# A nanobody against a short-chain alcohol dehydrogenase

The starting design was a 122-residue nanobody that sat across a helix and a neighbouring strand of its target, a short-chain alcohol dehydrogenase from the Terrabacteria group. All structures and changes in binding described here were computed, not measured.

Target sequence: MFNINSFKLTDKVAIITGGVSGLGEYYTRAMLTVGAKVMVVSHSERDWDKIKAVAAELGGQVAFFAQNVTAEDAPQKIVNATLDQYGRIDILVNNAGRQIRHPWDEFPKEDWQKVLDLNLNSVYYLSQEVAKVMKRQGGGKIINIGSMQSYRAGKFIFPYTASKHGVVGLTKAYADALAADNIQVNALAPGYINTPMTKALQEDPVRSKEILEHIPAGHWAEPAELMGTVVFLASTASNYFTGVTIPVDGGYLLR

Starting nanobody: QLQLVESGGGLVQPGGSLRLSCEASGFAISDYDAGWYRQAPGKQRELVAFIFASGRAFYADSVKGRFTISRDNAKNTVYLQMNSLRPEDTAIYYCATLSKSSSIVSLENFYWGKGTPVTVSS

The two are predicted to dock like this:
Amino acid sequence: MFNINSFKLTDKVAIITGGVSGLGEYYTRAMLTVGAKVMVVSHSERDWDKIKAVAAELGGQVAFFAQNVTAEDAPQKIVNATLDQYGRIDILVNNAGRQIRHPWDEFPKEDWQKVLDLNLNSVYYLSQEVAKVMKRQGGGKIINIGSMQSYRAGKFIFPYTASKHGVVGLTKAYADALAADNIQVNALAPGYINTPMTKALQEDPVRSKEILEHIPAGHWAEPAELMGTVVFLASTASNYFTGVTIPVDGGYLLR
Amino acid sequence: QLQLVESGGGLVQPGGSLRLSCEASGFAISDYDAGWYRQAPGKQRELVAFIFASGRAFYADSVKGRFTISRDNAKNTVYLQMNSLRPEDTAIYYCATLSKSSSIVSLENFYWGKGTPVTVSS
């Protein structure tokens, strides 16, 4: 029967790629808040101190694994490190990603490939190895991080836009293939979020007005406003959701 | 043998100040991240302030601007300066440490002191 414990993740194990910085920090905070044990994966230890502070505050359990998710052997290394630490994998949040900006007619092939490798290919390969574990365990939750560029164009970010549309496709494909194994695969698509990275944009009066007029809610979201959706998608409350991309955008996509 | 000894607690009036000390023995505090936690009767232990081996500090929202955590590696000691104390700051204050090289954070893996009581009342 549905109750508040339907949202609790006590003793569930979550892998979060890019979980040490940016919005990934908030996804890590969300998992710890509802009782999950977390493996954060990042290519460097530079931001690990911030996650230590989060875990120290919340009293949760978090481990760090330094790994570039685009490396050929990264999926197996991440799975092995997580199983060695926690003995199971219940939740995967595919959050690692990047943008590279160039005019459309000046995009180096190398930069195109870097963005696709990180934002799309790594999601495919890590999900493949994690799903094998989840299948043996009798289920799991995979959460891909999309973007407004999963739906709309973005200037100067051609491979980012392609990769975020592709993540929606992977979400559908994995959801279909894994449904019989009790593995749900969904995506969260953030809108315009108030972060230090977007501060200059918010302070530009022309650009800010243009963006805000496109958002029916009339304001940028705080990063914490994404946490409820990631908890929902990770929990038993979402067991009948699969193959869906959920925008958290204040209505941006309506206009 | 690893040991953390807290001192500096006591009874203080609202608005007053206290300085807590946490002296480490059996290891070099310079190799550890350290924090102050507190536990009021009937409540869970909560983070007050945390200081990394690098000296960077983090504070709970409830104490930000009033408390300052610091470290003195030469004296092997971590301090908590508590200003503008309020009755809700009444608790037992615990020092805790974690190796700076640890890739795992869990409160059960911290090394804990015995605590020092702080009472804020008229």

Numbering runs sequentially along each chain and follows no antibody scheme.

The binder's framework residues Tyr37 and Leu47, with Phe50, Phe52 and Phe58 of CDR2, covered the target helix from Asp49 to Glu57. Binder Tyr37 hydrogen-bonded to the backbone of target Ala56, while binder Asp33 and Arg56 formed salt bridges with target Lys52 and Asp49, respectively. In CDR3, Ser103 and Val105 paired backbone to backbone with the target strand at Phe64 and Val62.

Each variant was made from the best design so far, called the template. Mutations always refer to the binder.

## CDR3 along the target strand

Ser103→Arg replaced a serine that held target Phe64 through the backbone alone. Compared with the starting design, the variant was predicted to bind better, and it became the template. The arginine kept the backbone bond, lay against target Phe64 and formed a salt bridge with target Glu45. A larger side chain probably helped by reaching surface that serine could not.

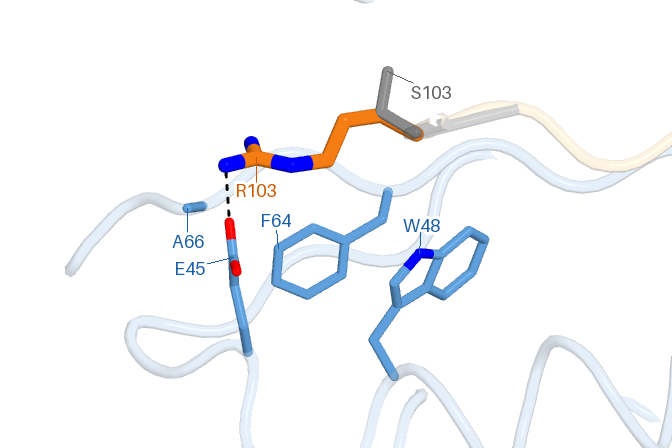
Ser103→Arg, with the old side chain gray, the new one orange, and target Glu45, Trp48, Phe64 and Ala66 blue. These views use one predicted model apiece and draw its polar contacts as dashes; the text follows the consensus of the predictions, so the two can differ.

Val105→Leu and Leu107→Lys came together. The valine had nestled among target Trp48, Lys52 and Ala55, and the leucine had rested on target Gly59. The pair appeared to leave predicted affinity lower. Leu105 traded target Trp48 for Ala56, Lys107 only grazed target Gly59, and binder Tyr37 and Lys100 lost their hydrogen bonds to the helix. Either mutation could have unsettled the loop.

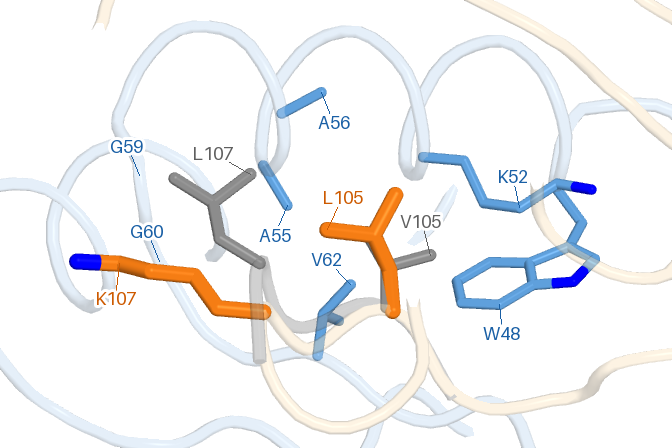
Val105→Leu and Leu107→Lys near target Trp48, Lys52, Ala55, Ala56 and Gly59.

Ser99→Leu and Lys100→Glu altered two neighbours of target Lys52, which the serine had brushed and the lysine had bonded through its backbone. With these mutations, the complex was predicted to form less readily. Neither new residue kept a steady contact, and the nanobody shifted on the target. This stretch may help to position CDR3, although the two effects could not be separated.

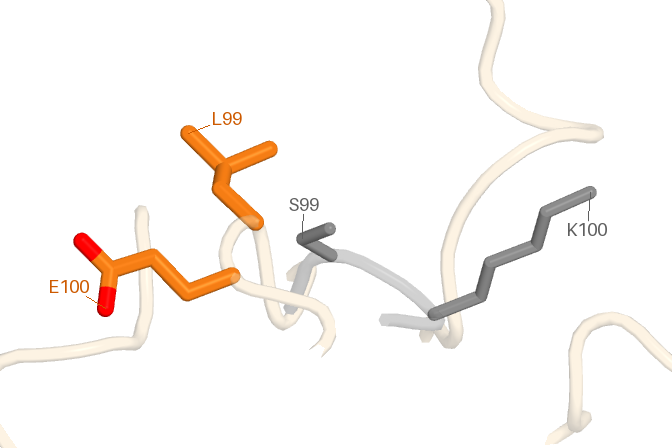
Ser99→Leu and Lys100→Glu, with the old binder laid onto the new pose.

## CDR2 and CDR3 around the helix

Phe52→Ala removed a ring that had pressed against target Asp49 and Lys52. Computed affinity went sharply up, and this variant became the template. The alanine still touched target Asp49, while binder Phe50 gained contact with target Lys52 and Ala53. The bulky ring had perhaps kept its neighbour from settling onto the helix, a benefit that apparently outweighed the loss of backbone hydrogen bonds from binder Lys100 and Ser102.

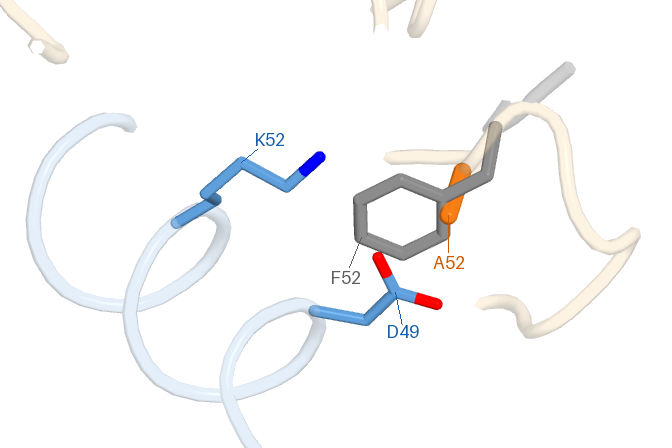
Phe52→Ala beside target Asp49 and Lys52.

Ile104→Gln changed a residue lying against target Gln61 and Gln85. The binder bearing it was predicted to perform like the template, which was retained. Glutamine hydrogen-bonded to target Gln85 but gave up Gln61, so the gain and loss may have cancelled.

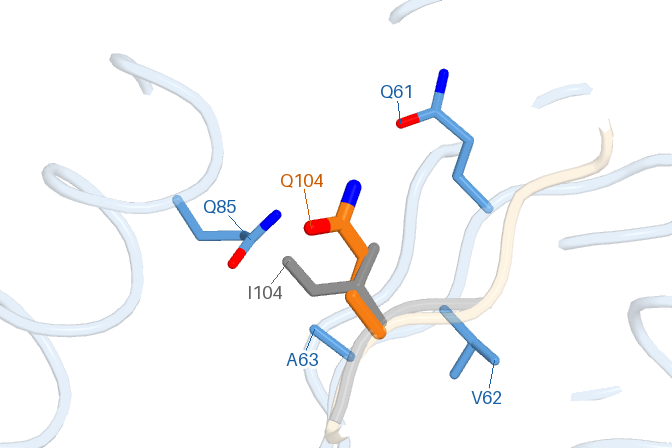
Ile104→Gln with target Gln61, Val62, Ala63 and Gln85.

Arg56→Tyr was combined with Val105→Met. By now the arginine only skimmed target Arg46, Asp47 and Asp49, whereas the valine contacted target Trp48, Lys52, Ala55 and Val62. Modelled binding was preserved, and the template stood. Tyr56 leaned on target Asp49 and Lys50, while Met105 kept the strand pairing and exchanged target Trp48 for Ala56. Both mutations may have been tolerated, or one may have offset the other.

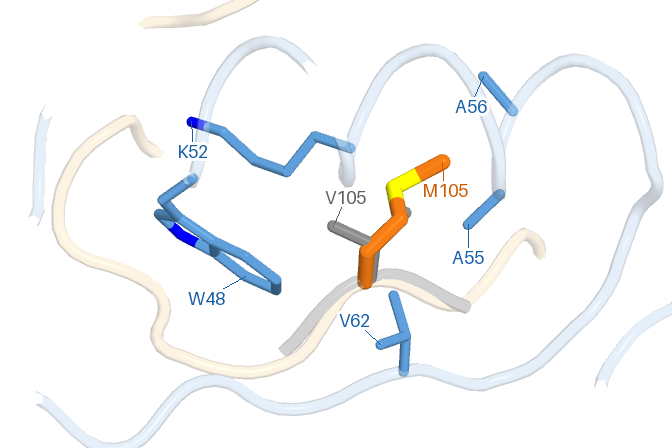
Val105→Met among target Trp48, Lys52, Ala55, Ala56 and Val62.

Phe50→Arg replaced the ring covering target Lys52, Ala53 and Ala56. Set against the template, its predicted binding was judged worse. The arginine lost contact with target Ala56 and brought a positive charge close to target Lys52, and the hydrogen bond from binder Tyr37 disappeared. Poorer coverage of this nonpolar patch, compounded by repulsion, was the likely cause.

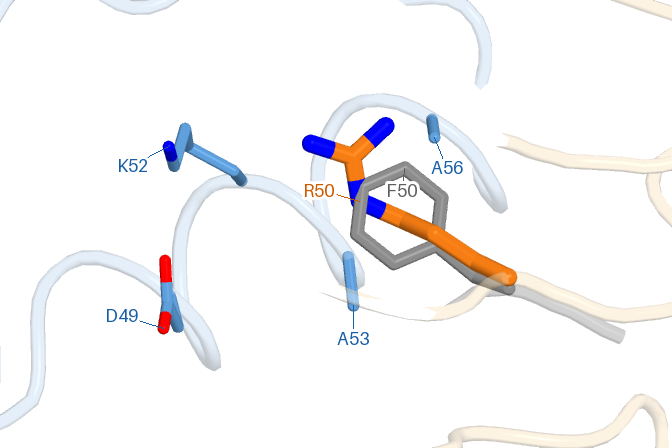
Phe50→Arg facing target Asp49, Lys52, Ala53 and Ala56.

Phe58→Pro and Leu107→Ile changed a ring lying on target Asp49, Lys50 and Ala53 and a leucine touching target Gly59. Together they seemed to leave computed affinity far lower. Pro58 retained only target Lys50, Ile107 made no lasting contact, and the binder's framework slipped from target Ala56 toward Ala53. Lost packing at either position, or proline's constraint on the backbone, could have been responsible.

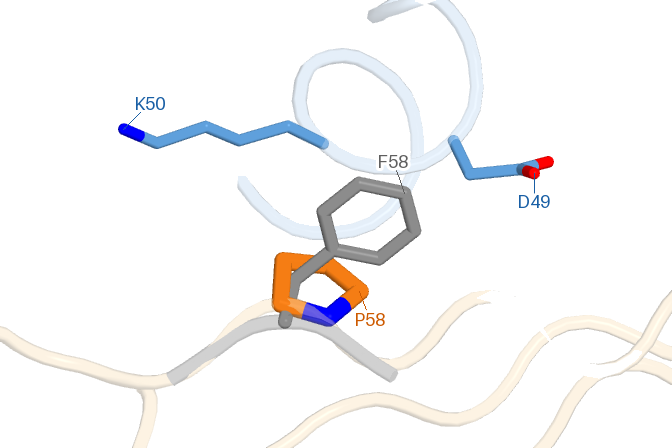
Phe58→Pro near target Asp49 and Lys50, with the old binder laid onto the new pose.

Phe58→Tyr added a hydroxyl to that same ring. Upon this mutation, the complex was expected to form about as readily, and the template was kept. Tyrosine still covered target Lys50 and Ala53, though not Asp49, suggesting that either aromatic ring could serve.

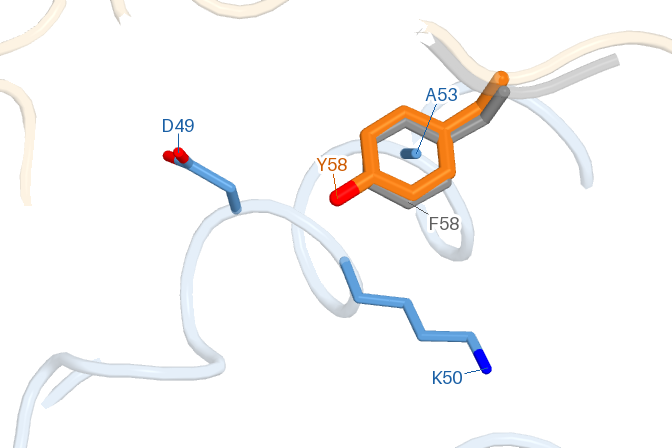
Phe58→Tyr against target Asp49, Lys50 and Ala53.

## The edges of the interface

Ser106→Val altered a residue resting against target Gln61. Predicted affinity went down. Valine kept that contact, so the local packing did not explain the result. Farther away, binder Tyr37 and Leu47 lost their hold on target Ala56, and binder Phe50 left target Lys52, hinting that the branched side chain changed how the nanobody sat.

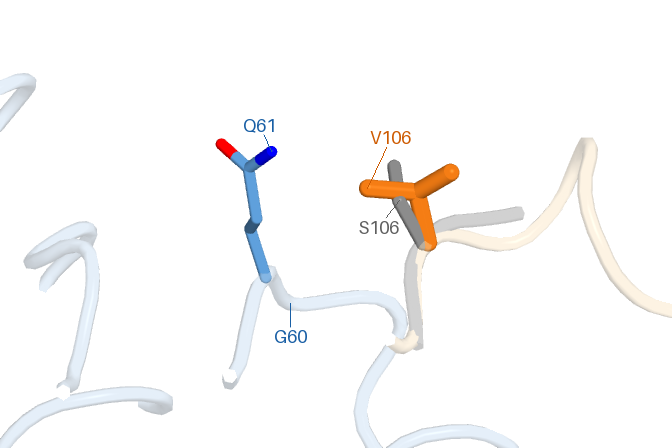
Ser106→Val beside target Gly60 and Gln61.

Arg56→Ser shortened the side chain that loosely approached target Arg46, Asp47 and Asp49. In the predictions, this binder matched the template and did not replace it. Serine merely brushed target Asp49, so the arginine had probably been contributing little.

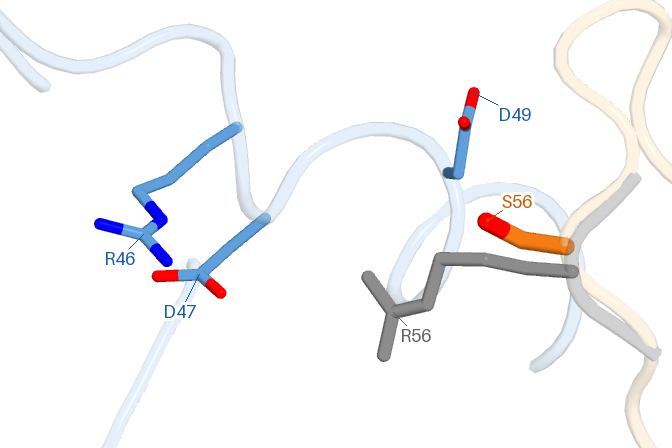
Arg56→Ser near target Arg46, Asp47 and Asp49.

Arg103→Phe exchanged the residue that bridged to target Glu45 and paired with the backbone of target Phe64. Predicted binding was maintained, and the template kept its arginine. The ring preserved the backbone bond and settled against target Trp48. Nonpolar packing apparently compensated for the missing salt bridge.

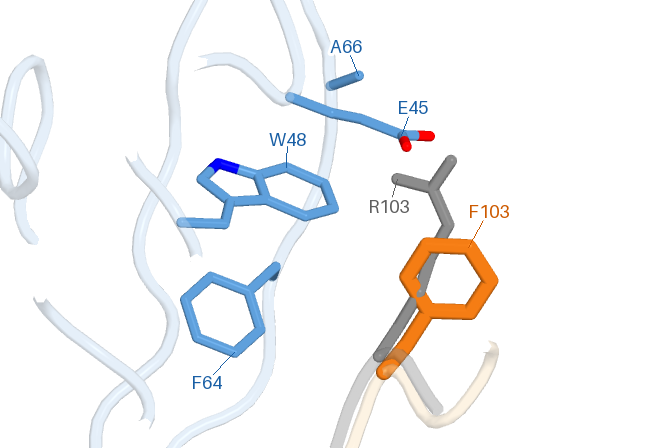
Arg103→Phe with target Glu45, Trp48, Phe64 and Ala66.

## Across the helix and strand

Phe58→Tyr was next paired with Ile104→Phe. The old ring had covered target Asp49, Lys50 and Ala53, and the isoleucine had met target Gln61 and Gln85. This variant was predicted to bind better than the template, and both mutations were carried forward. Tyr58 kept the same partners, Phe104 added target Ala63 and Tyr86, and binder Ser102 regained its backbone hydrogen bond to target Trp48. Since Phe58→Tyr alone had been neutral, the broader packing of Phe104 probably supplied the gain.

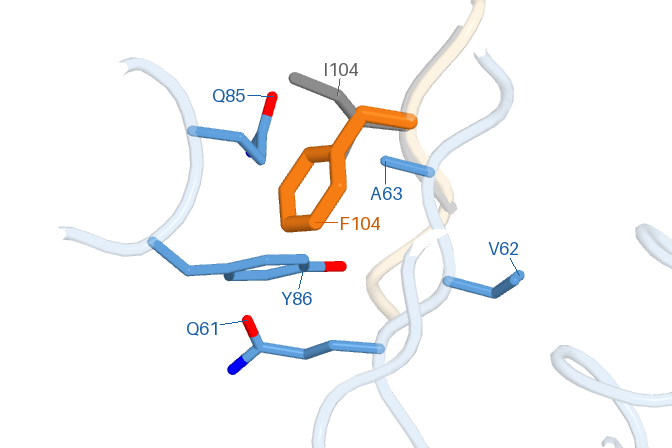
Ile104→Phe among target Gln61, Val62, Ala63, Gln85 and Tyr86.

Tyr58→Ser and Ser106→Lys replaced the ring over target Asp49, Lys50 and Ala53 and a serine that now only grazed target Gly60 and Gln61. The pair appeared to leave modelled affinity much lower. Ser58 scarcely reached target Lys50, Lys106 lay against target Gln61, and binder Leu47 and Phe50 lost helix contacts. Removal of the ring would fit the earlier proline result, but neither variant isolated position 58.

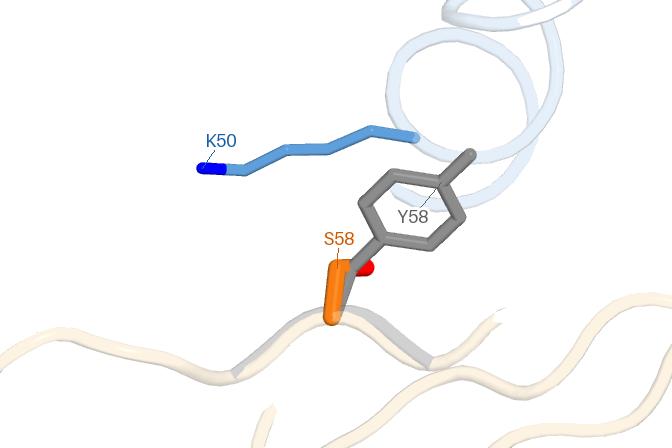
Tyr58→Ser near target Lys50, with the old binder laid onto the new pose.

Phe50→Val shrank the side chain spanning target Lys52, Ala53 and Ala56. The complex was then predicted to form far less readily. Valine reached only target Ala53, binder Tyr37 and Leu47 released target Ala56, and binder Ser54 lost a hydrogen bond to target Asp49. Hydrophobicity alone seemed insufficient without the breadth of the ring.

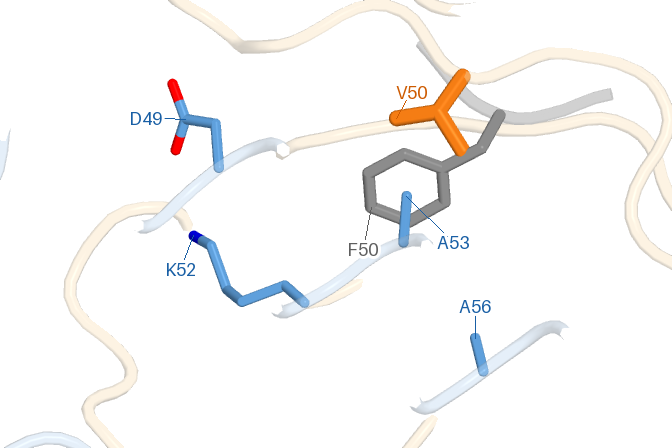
Phe50→Val facing target Asp49, Lys52, Ala53 and Ala56.

Ser102→Asp changed the residue whose backbone bonded to target Trp48. Computed binding was impaired. The aspartate made only glancing contact with that tryptophan, and the hydrogen bond was gone, perhaps because the larger, charged side chain altered the loop's shape.

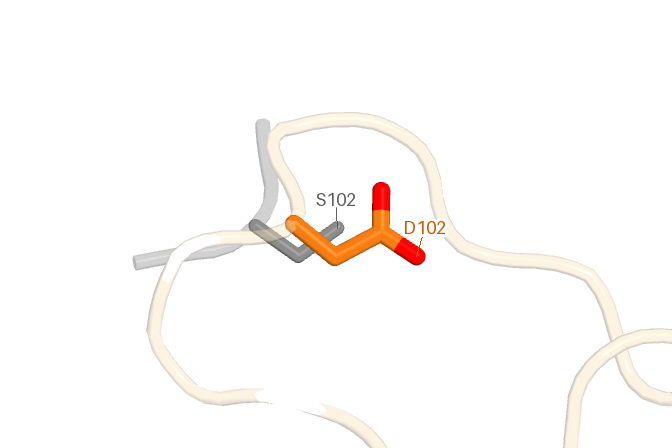
Close-up of Ser102→Asp in the binder.

## The interface as a whole

The best design carried Phe52→Ala, Phe58→Tyr, Ser103→Arg and Ile104→Phe. It was predicted to bind far better than the start, and its interface was modelled with confidence.

Final nanobody: QLQLVESGGGLVQPGGSLRLSCEASGFAISDYDAGWYRQAPGKQRELVAFIAASGRAYYADSVKGRFTISRDNAKNTVYLQMNSLRPEDTAIYYCATLSKSSRFVSLENFYWGKGTPVTVSS

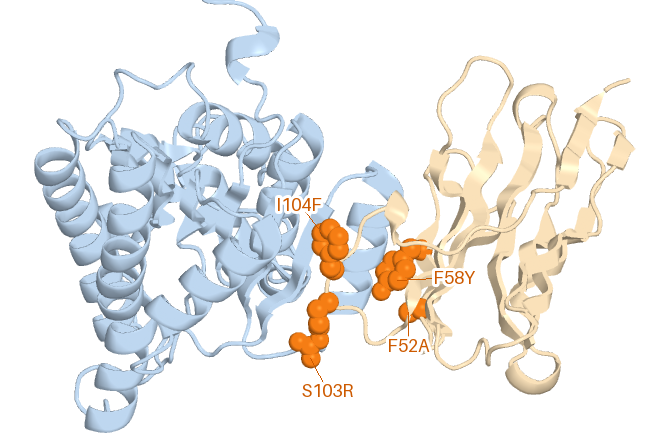
The final complex, with the target pale blue, the binder pale orange and the side chains that differ from the start as orange spheres.

On the target helix, the predictions favored phenylalanine at binder position 50, a small residue beside it at 52, and probably an aromatic ring at 58. Binder position 56 was permissive. Most variants with weaker predicted binding lost the hydrogen bond between binder Tyr37 and target Ala56, making it a useful sign of a well-seated framework.

Along the target strand, the predictions favored backbone pairing through binder positions 103 and 105, with a large side chain, arginine or phenylalanine, at 103. Valine served at 105, and phenylalanine at 104 reached target Ala63 and Tyr86. They disfavored arginine or valine at binder position 50, aspartate at 102 and valine at 106. Less certainly, because the evidence came from paired mutations, they favored leaving binder Ser99, Lys100 and Leu107 unchanged.